Designing a minibinder for ribosomal protein eS6

The target is small ribosomal subunit protein eS6 from Halopenitus.

Target sequence: MAEFKVVVADPDAGETYQRDVDGQDANRFLGRSLGEEVDGGAVGLDGFSLEITGGSDETGRPMRADVPGTSLKEILLDGGVGYKPTADGERKRVTVRGAEIDDDIAQVNVAIVDGDGDVAAAFGEGETDEDEDEDEDAE

Starting binder sequence: SEEEERLYRSIARSTMGRDVRALSKEPLKGVEEFYEEAYETAVALLRKFFKKQGPKTIYEAINVAQQVYGIVLVRLRRKLRAMQ

Backbone model:
């Protein structure tokens, strides 16, 4: 059973929002790879289209577009992405995952590529929706 | 700090490197200007997102870079498409 935290980037606002998906909504991501589109309805954005731009598994290992399938691979980083070299020429070995989403993935990063509307409103400006109580109308 | 800015620019260059340039299909004057704008946008977004919660691990930093990449890529594609 697949469950993902989907991080949705809004290119117009320069902001990101999060939504946990499971069930049929999560199934829309399974088998897709980085660079593929998913209907925004999977995250409550009917009328929008999303592109998968990244993801990570339960231990935080990131997906990488140039690694096919769902396999793990070690790569060497010499700086740039999240690595601050402490010595000249130092490299760090990083384990990455393939570009295909499977049920070992815990987080999926997407970007809105098409659609009109107020994205922030769709997420309630973050994830603060409570099940609760209606507020009293007394001011 | 100067060290933090160097990190942001290094991540942005890696993010905006060959993949973004490979997406351009129009050898028009001004295309490099769009890449420079996208790079500076990436630096600004990285600064914003890392200031809220700076990366604790290299994995977290890569994850944030992926989110920034998505924003910048879509903005660049839209500008390039509008030129057609």
């Amino acid at each position: 059973m697949a469950e993902f935290k989907v991080v949705v980037a809004d290119p117009d606002a320069g902001e990101t929002y999060q939504r946990d998906v499971d069930g049929q909504d999560a199934n829309r991501f399974l088998g897709r790879s980085l660079g593929e589109e998913v209907d925004g309805g999977a995250v409550g954005l009917d009328g929008f289209s999303l592109e998968i731009t990244g993801g990570s598994d339960e231990t935080g290992r990131p997906m990488r577009a140039d690694v096919p399938g769902t396999s793990l691979k070690e790569i060497l980083l010499d700086g740039g992405v999240g690595y601050k070299p402490t010595a000249d020429g130092e490299r760090k070995r990083v384990t990455v995952r393939g570009a295909e989403i499977d049920d070992d993935i815990a987080q999926v990063n997407v970007a809105i590529v098409d659609g009109d509307g107020d994205v922030a409103a769709a997420f309630g400006e973050g994830e603060t929706d409570e099940d609760e109580d209606e507020d009293e109308d007394a001011e | 700090s100067e060290e933090e800015e160097r990190l942001y620019r290094s991540i942005a260059r890696s993010t905006m490197g060959r993949d973004v340039r490979a997406l351009s299909k129009e050898p028009l004057k001004g295309v490099e200007e769009f890449y420079e704008e996208a790079y500076e946008t990436a630096v600004a977004l990285l600064r914003k997102f890392f200031k809220k919660q700076g990366p604790k691990t290299i994995y977290e930093a890569i994850n944030v870079a992926q989110q920034v990449y998505g924003i910048v890529l879509v903005r660049l594609r839209r500008k390039l498409r509008a030129m057609q």

All structures and binding effects here are computed estimates that only experiments could confirm.

Mutant 1. What does R75F do? Arg75, in the binder's third helix, rests against target Pro11 and hydrogen-bonds to its backbone.

Result: The mutation is expected to reduce affinity greatly, and the starting design remains the incumbent. No reliable bound structure emerges. Phenylalanine's ring cannot donate a hydrogen bond, and it may also be too rigid for this spot.

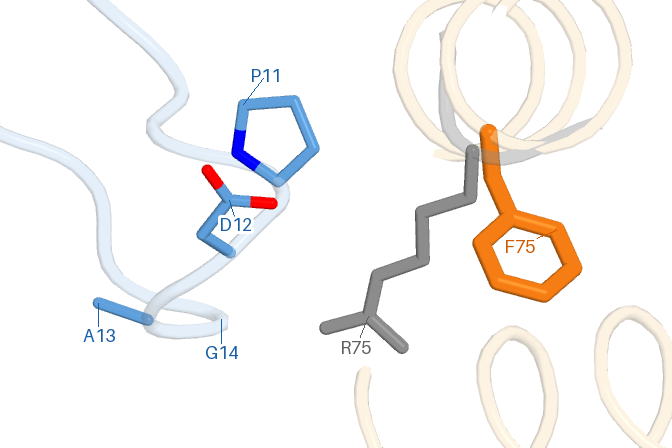
R75F beside target Pro11, Asp12, Ala13 and Gly14, with the old side chain gray, the new one orange and target residues blue. The close-ups each come from a single predicted structure, whose polar contacts are dashed; only those that persist from model to model count as bonds in the text.

Mutant 2. How does A82R fare? Ala82, near the end of the binder's third helix, has no lasting contact with the target.

Result: Predicted affinity is about the same, so the incumbent stays. The arginine finds no partner either. Binder Ile11 loses its contacts with target Gly80 and Val81, at no apparent cost.

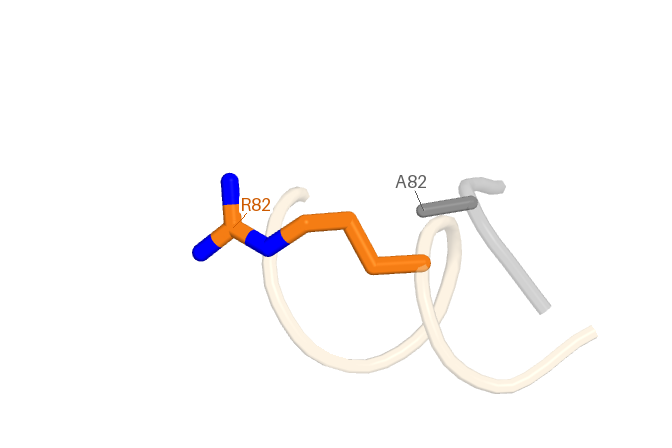
A82R, with no target residue near enough to draw.

Mutant 3. What follows from pairing L7Y with Q66Y? Binder Leu7, in the first helix, grazes target Tyr83. Binder Gln66, in the third, lies against target Gly54 and hydrogen-bonds to Asn109 and the backbones of Gly55 and Met63.

Result: The pair is expected to leave affinity largely unchanged and is not kept. Tyr7 meets target Lys84, while Tyr66 retains only the Met63 bond and leans on target Val81. Binder Asn63 gains a bond to target Ser56, and binder Ile11 loses its contacts. Gains may offset losses, but the two mutations cannot be judged separately.

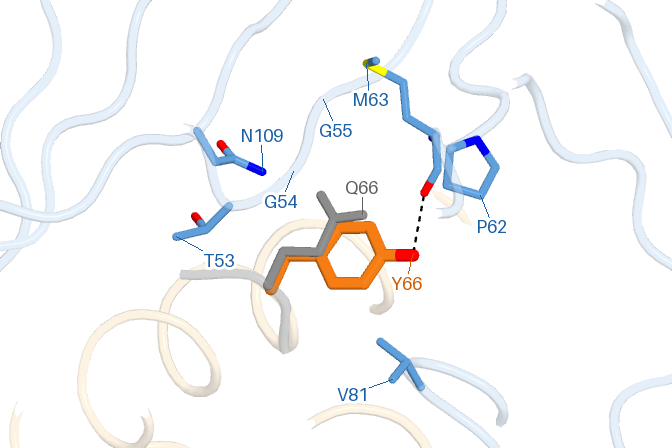
Q66Y among target residues including Gly54, Gly55, Met63, Val81 and Asn109.

Mutant 4. What is the effect of Y59L? Tyr59, early in the binder's third helix, lies across target Gly60, Arg61, Pro62 and Val94.

Result: Little change in affinity is expected, and the incumbent stands. Leucine reaches only Gly60, while elsewhere binder Phe49 gains target Gly14 and Asn63 bonds to target Ser56. The ring's broad contact seems to contribute less than its size suggests.

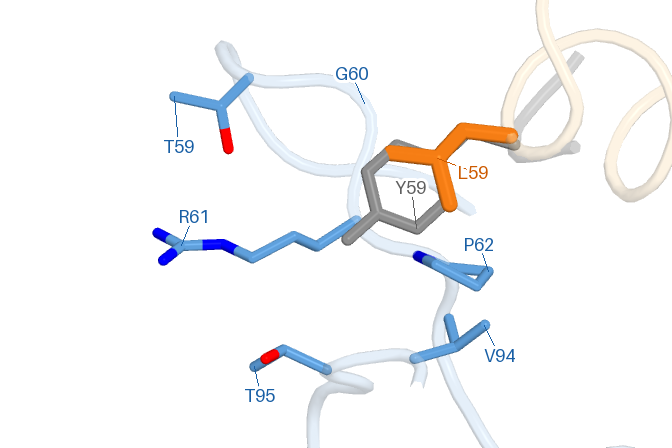
Y59L near target Gly60, Arg61, Pro62 and Val94.

Mutant 5. And Y59T, which puts a small polar side chain in place of the same tyrosine?

Result: Affinity is again expected to hold steady, so Tyr59 stays. Threonine also touches only target Gly60. The position apparently needs neither an aromatic ring nor a large hydrophobic group.

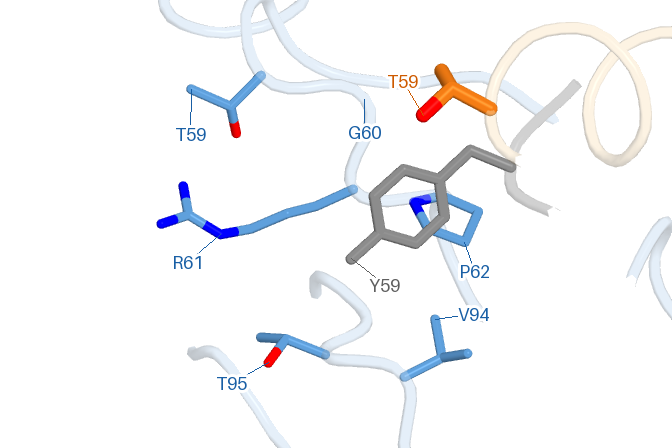
Y59T near target Gly60, Arg61, Pro62 and Val94.

Mutant 6. How does R77K compare with the incumbent? Arg77, in the binder's third helix, forms a salt bridge with target Glu51.

Result: The two are about level in predicted affinity, and the mutation is dropped. Lysine preserves the bridge, suggesting that either positive side chain can serve this glutamate.

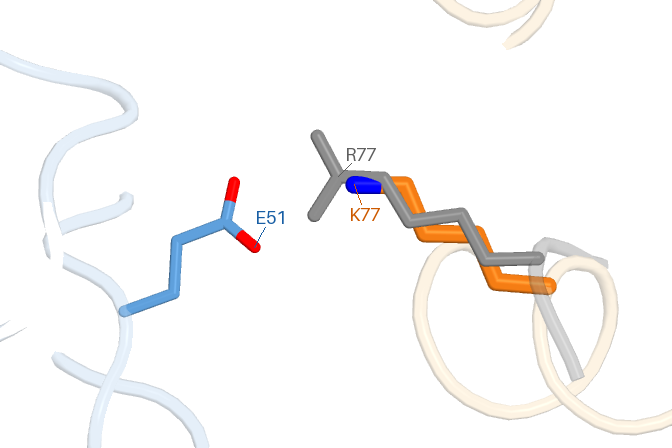
R77K opposite target Glu51.

Mutant 7. What happens with S10N? Ser10, in the binder's first helix, hydrogen-bonds to the backbone of target Gly80.

Result: No real shift in affinity is expected, and Ser10 is retained. Asparagine makes no lasting contact, though binder Tyr69 now touches target Thr53. The serine's bond may be worth little, or the new contact may compensate.

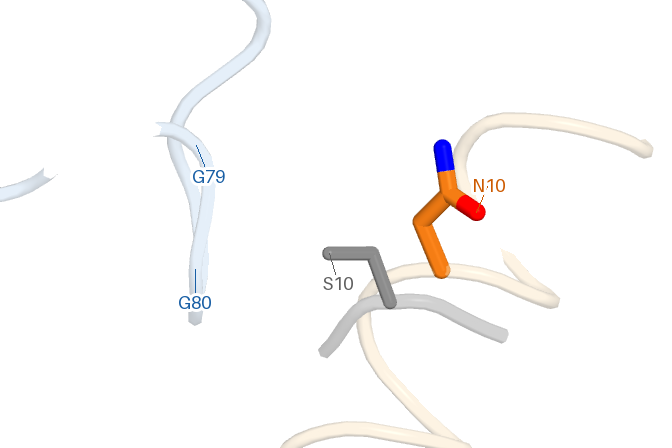
S10N beside target Gly79 and Gly80.

Mutant 8. What do F49N and N63H do together? Phe49, in the binder's second helix, rests on target Thr16. Asn63, in the third, hydrogen-bonds to target Gln107 and Asn109.

Result: This pair is expected to reduce affinity sharply and is discarded. The complex can no longer be modelled with confidence. Losing a hydrophobic ring could be responsible, as could crowding the target's two amides with histidine, but neither mutation is tested alone.

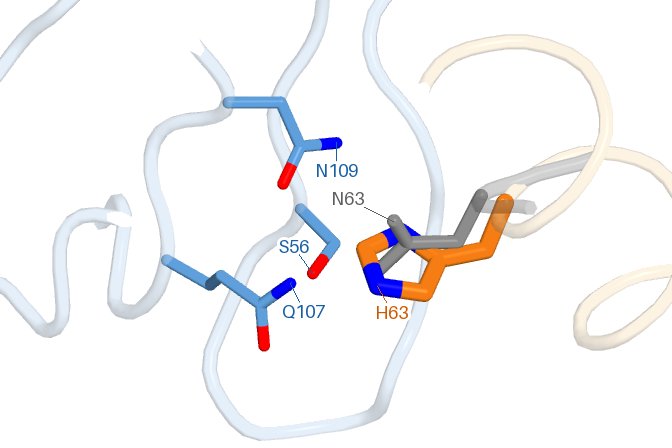
N63H facing target Ser56, Gln107 and Asn109.

Mutant 9. What about I11Q? Ile11, in the binder's first helix, sits against target Gly80 and Val81 and shares a backbone hydrogen bond with Gly80.

Result: Glutamine is expected to reduce affinity, so the incumbent stays. It touches both residues but loses the hydrogen bond, and binder Lys52 loses its salt bridge to target Glu15. Since mutants 2 and 3 tolerate losing Ile11's contacts, the cost may come from placing a polar group beside valine or from disturbing the binder's own packing.

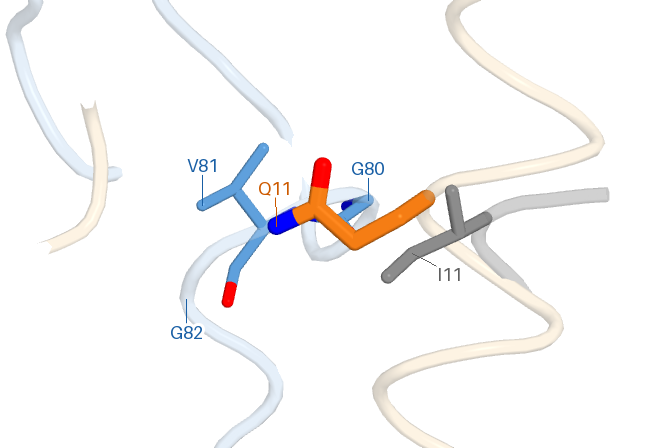
I11Q against target Gly80, Val81 and Gly82.

Mutant 10. Where does Q67H lead? Gln67, midway along the binder's third helix, touches target Val7.

Result: A reduction in affinity is expected, and the mutation is not kept. Histidine contacts both Val7 and target Asn109, while the bridge from binder Lys52 to target Glu15 disappears. A rigid ring may fit these strands less comfortably than flexible glutamine, despite touching more of them.

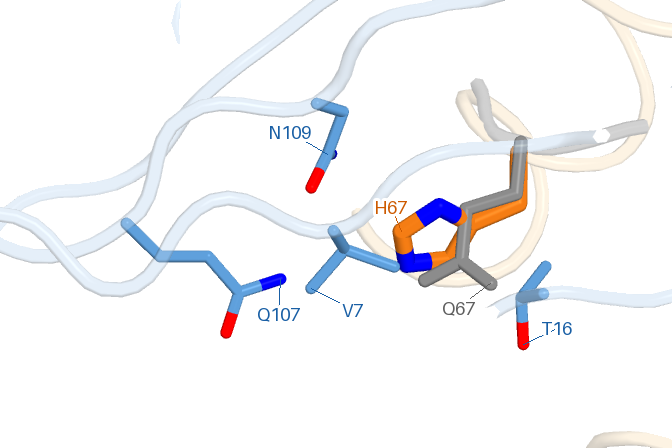
Q67H near target Val7, Thr16, Gln107 and Asn109.

Mutant 11. What comes of R6G? Arg6, in the binder's first helix, only brushes target Lys84 and Pro85.

Result: Predicted affinity scarcely moves, leaving the incumbent in place. Glycine makes no lasting contact, and binder Val74 parts from target Val113. The Lys52 bridge is lost here too, so its loss alone is unlikely to explain mutants 9 and 10.

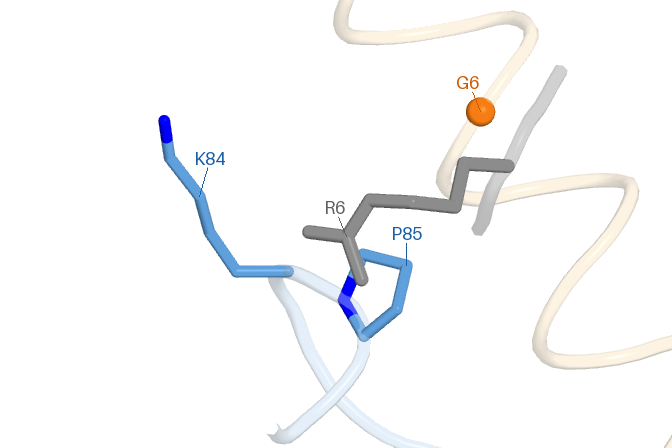
R6G near target Lys84 and Pro85.

Mutant 12. How do Y59W and I71L fare together? Binder Tyr59 covers target Gly60 to Pro62 and Val94. Ile71, farther along the third helix, nestles against target Ala9, Pro11 and Gly14.

Result: Together they are expected to reduce affinity, and neither is kept. Trp59 trades Val94 for target Thr59 and bonds to the backbone of target Thr95. Leu71 trades Pro11 for target Asp10. Position 59's earlier tolerance casts suspicion on the leucine, but those replacements were smaller, and tryptophan could simply be too bulky.

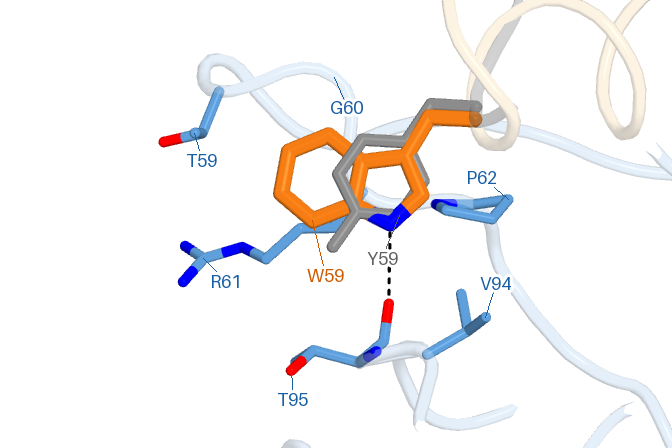
Y59W over target residues Thr59 to Pro62, Val94 and Thr95.

Mutant 13. What do R75K and M83A bring? Both lie in the binder's third helix, where Arg75 touches and hydrogen-bonds to target Pro11 and Met83 has no regular partner.

Result: Affinity is expected to stay much the same, and the incumbent is unchanged. Ala83 makes no lasting contact, while Lys75 reproduces both of arginine's interactions. Set beside R75F, this suggests that the Pro11 loop suits a long, flexible, positively charged hydrogen-bond donor.

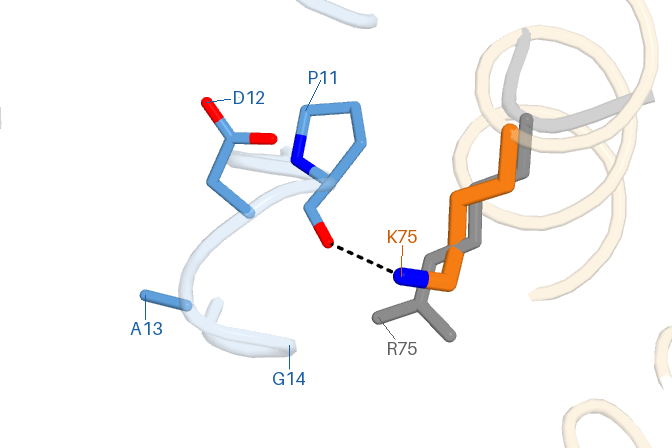
R75K beside target Pro11, Asp12, Ala13 and Gly14.

Mutant 14. What is the effect of I62L? Ile62, in the binder's third helix, contacts target Pro62 and Val81.

Result: The swap is expected to be roughly neutral for affinity and is not adopted. Leucine keeps Pro62 but loses Val81, and binder Asn63 switches one bond from target Asn109 to Ser56. This hydrophobic patch appears to accept either branching pattern.

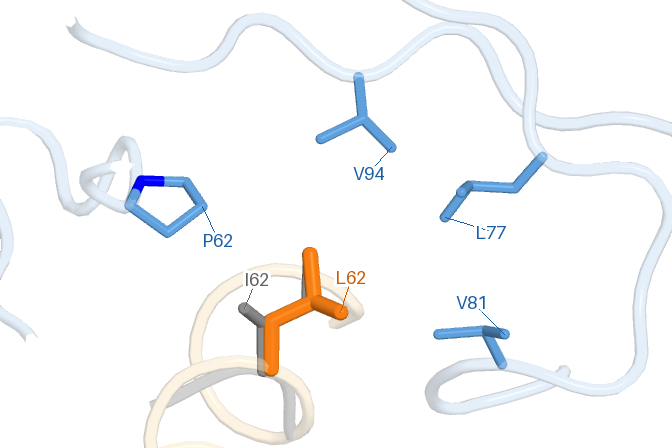
I62L among target Pro62, Leu77, Val81 and Val94.

Mutant 15. What happens when S1G is combined with V64I? Ser1 is the binder's first residue and Val64 lies in its third helix. Neither has a lasting contact with the target.

Result: The pair is expected to enhance affinity, and this mutant becomes the incumbent. Neither new residue engages the target, but binder Phe49, Ile58 and Asn63 gain contacts with target Gly14, Lys92 and Ser56, respectively, while binder Val74 leaves target Val113. Those gains also appear in neutral mutants, so they do not explain the outcome. Isoleucine might improve the binder's internal packing, though the credit cannot be assigned to either mutation.

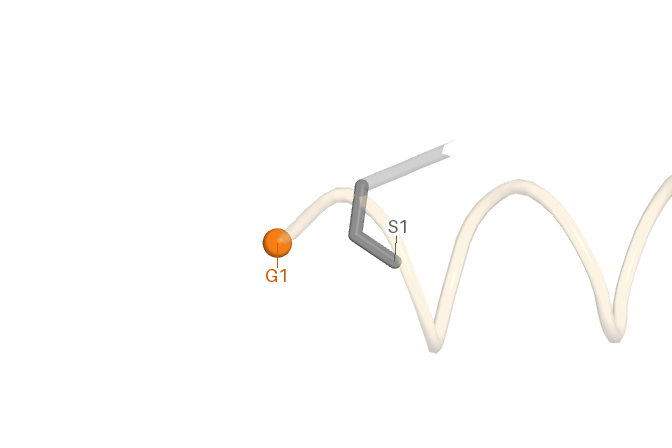
S1G, with no target residue within drawing range.

Mutant 16. On this background, what do I71L and R75H do? Binder Ile71 touches target Ala9, Pro11 and Gly14, and binder Arg75 touches and hydrogen-bonds to Pro11.

Result: These mutations are expected to reduce affinity, so mutant 15 remains the incumbent. Leu71 loses Gly14, and His75 makes no lasting contact. Binder Ser10 and Gln67 also let go of target Gly80 and Val7. Histidine may be too short to reach the Pro11 backbone, but I71L has now appeared in two unfavorable pairs and may contribute.

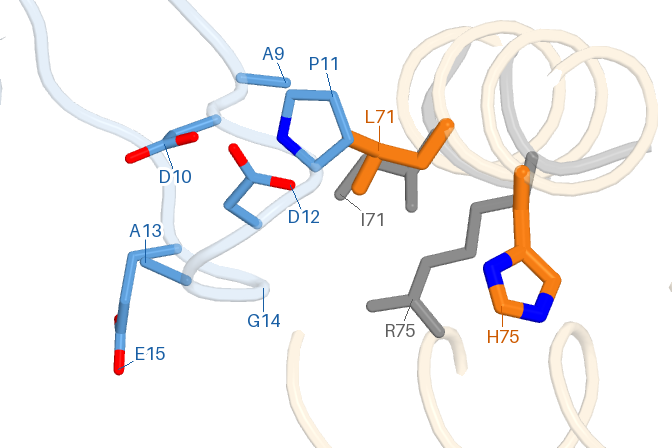
I71L and R75H along the target stretch from Ala9 to Glu15.

Mutant 17. How does E60Q fare? Glu60, in the binder's third helix, has no regular partner on the target.

Result: Essentially no change in affinity is expected, and the incumbent holds. Glutamine also stays unengaged, and binder Phe49 loses target Gly14. The charge at this position seems to matter little.

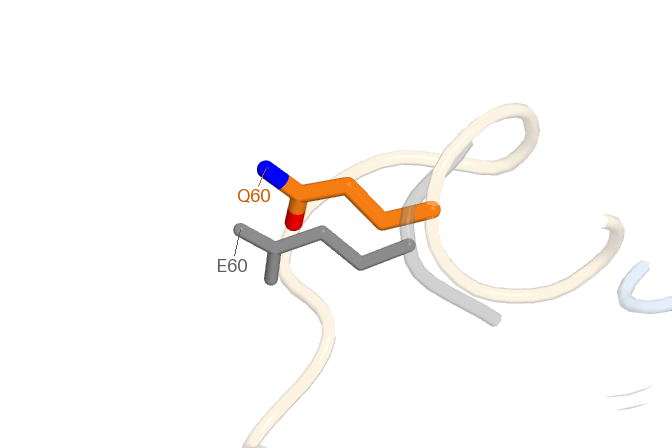
E60Q, with no target residue close enough to show.

Mutant 18. What does D19A do? Asp19, in the binder's first helix, makes no lasting contact with the target.

Result: Alanine is expected to enhance affinity greatly, and this mutant becomes the incumbent. Ala19 does not engage the target itself, but neighboring Arg18 now hydrogen-bonds to the backbone of target Thr53. Binder Tyr69 also settles on Thr53, Val74 regains target Val113, and Asn63 loses target Ser56. Removing the aspartate may free Arg18, ease repulsion from this acidic target or stabilize the helix.

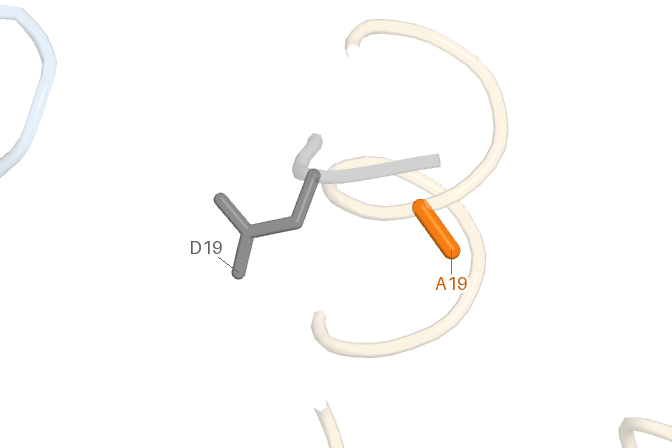
D19A, shown with the old binder laid onto the new pose and no target residue near enough to draw.

The best design overall is mutant 18, which carries S1G, D19A and V64I. Its interface is modelled with confidence, and its predicted affinity is far above that of the start.

Final binder sequence: GEEEERLYRSIARSTMGRAVRALSKEPLKGVEEFYEEAYETAVALLRKFFKKQGPKTIYEAINIAQQVYGIVLVRLRRKLRAMQ

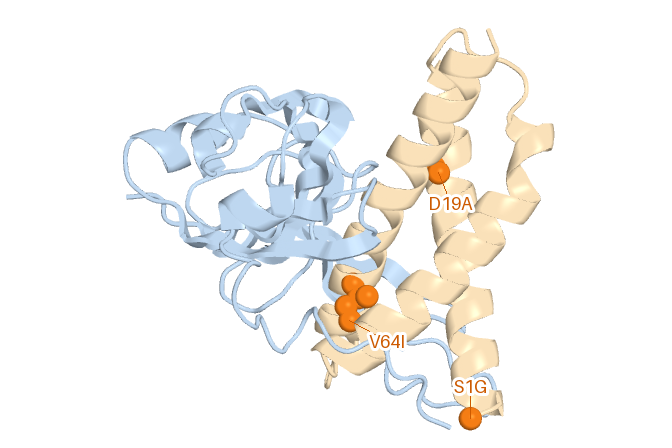
The whole final complex, with the target pale blue, the binder pale orange and the side chains that differ from the start as orange spheres.

The predictions favor a binder whose third helix carries most of the interface. At the target's Pro11 loop, they favor arginine or lysine at binder position 75, with isoleucine at 71 the safer choice. Binder Gln67 suits target Val7, and isoleucine or leucine at 62 suits target Pro62. In the final model, binder Asn63 and Gln66 supply hydrogen bonds to target Gln107 and Asn109, Ile11 covers target Val81, and Phe49 rests on target Thr16. Positive side chains meet the target's acids: binder Lys48 and Lys52 at Glu15, Arg77 at Glu51 and Arg78 at Asp12. Binder position 59 tolerates smaller residues.

The predictions argue against rings at binder positions 75 and 67, glutamine at 11, and the pairing of F49N with N63H. They also favor attention to residues outside the contact surface, where all three retained mutations lie. The clearest case is alanine in place of aspartate at 19, with Arg18 next door reaching the backbone of target Thr53.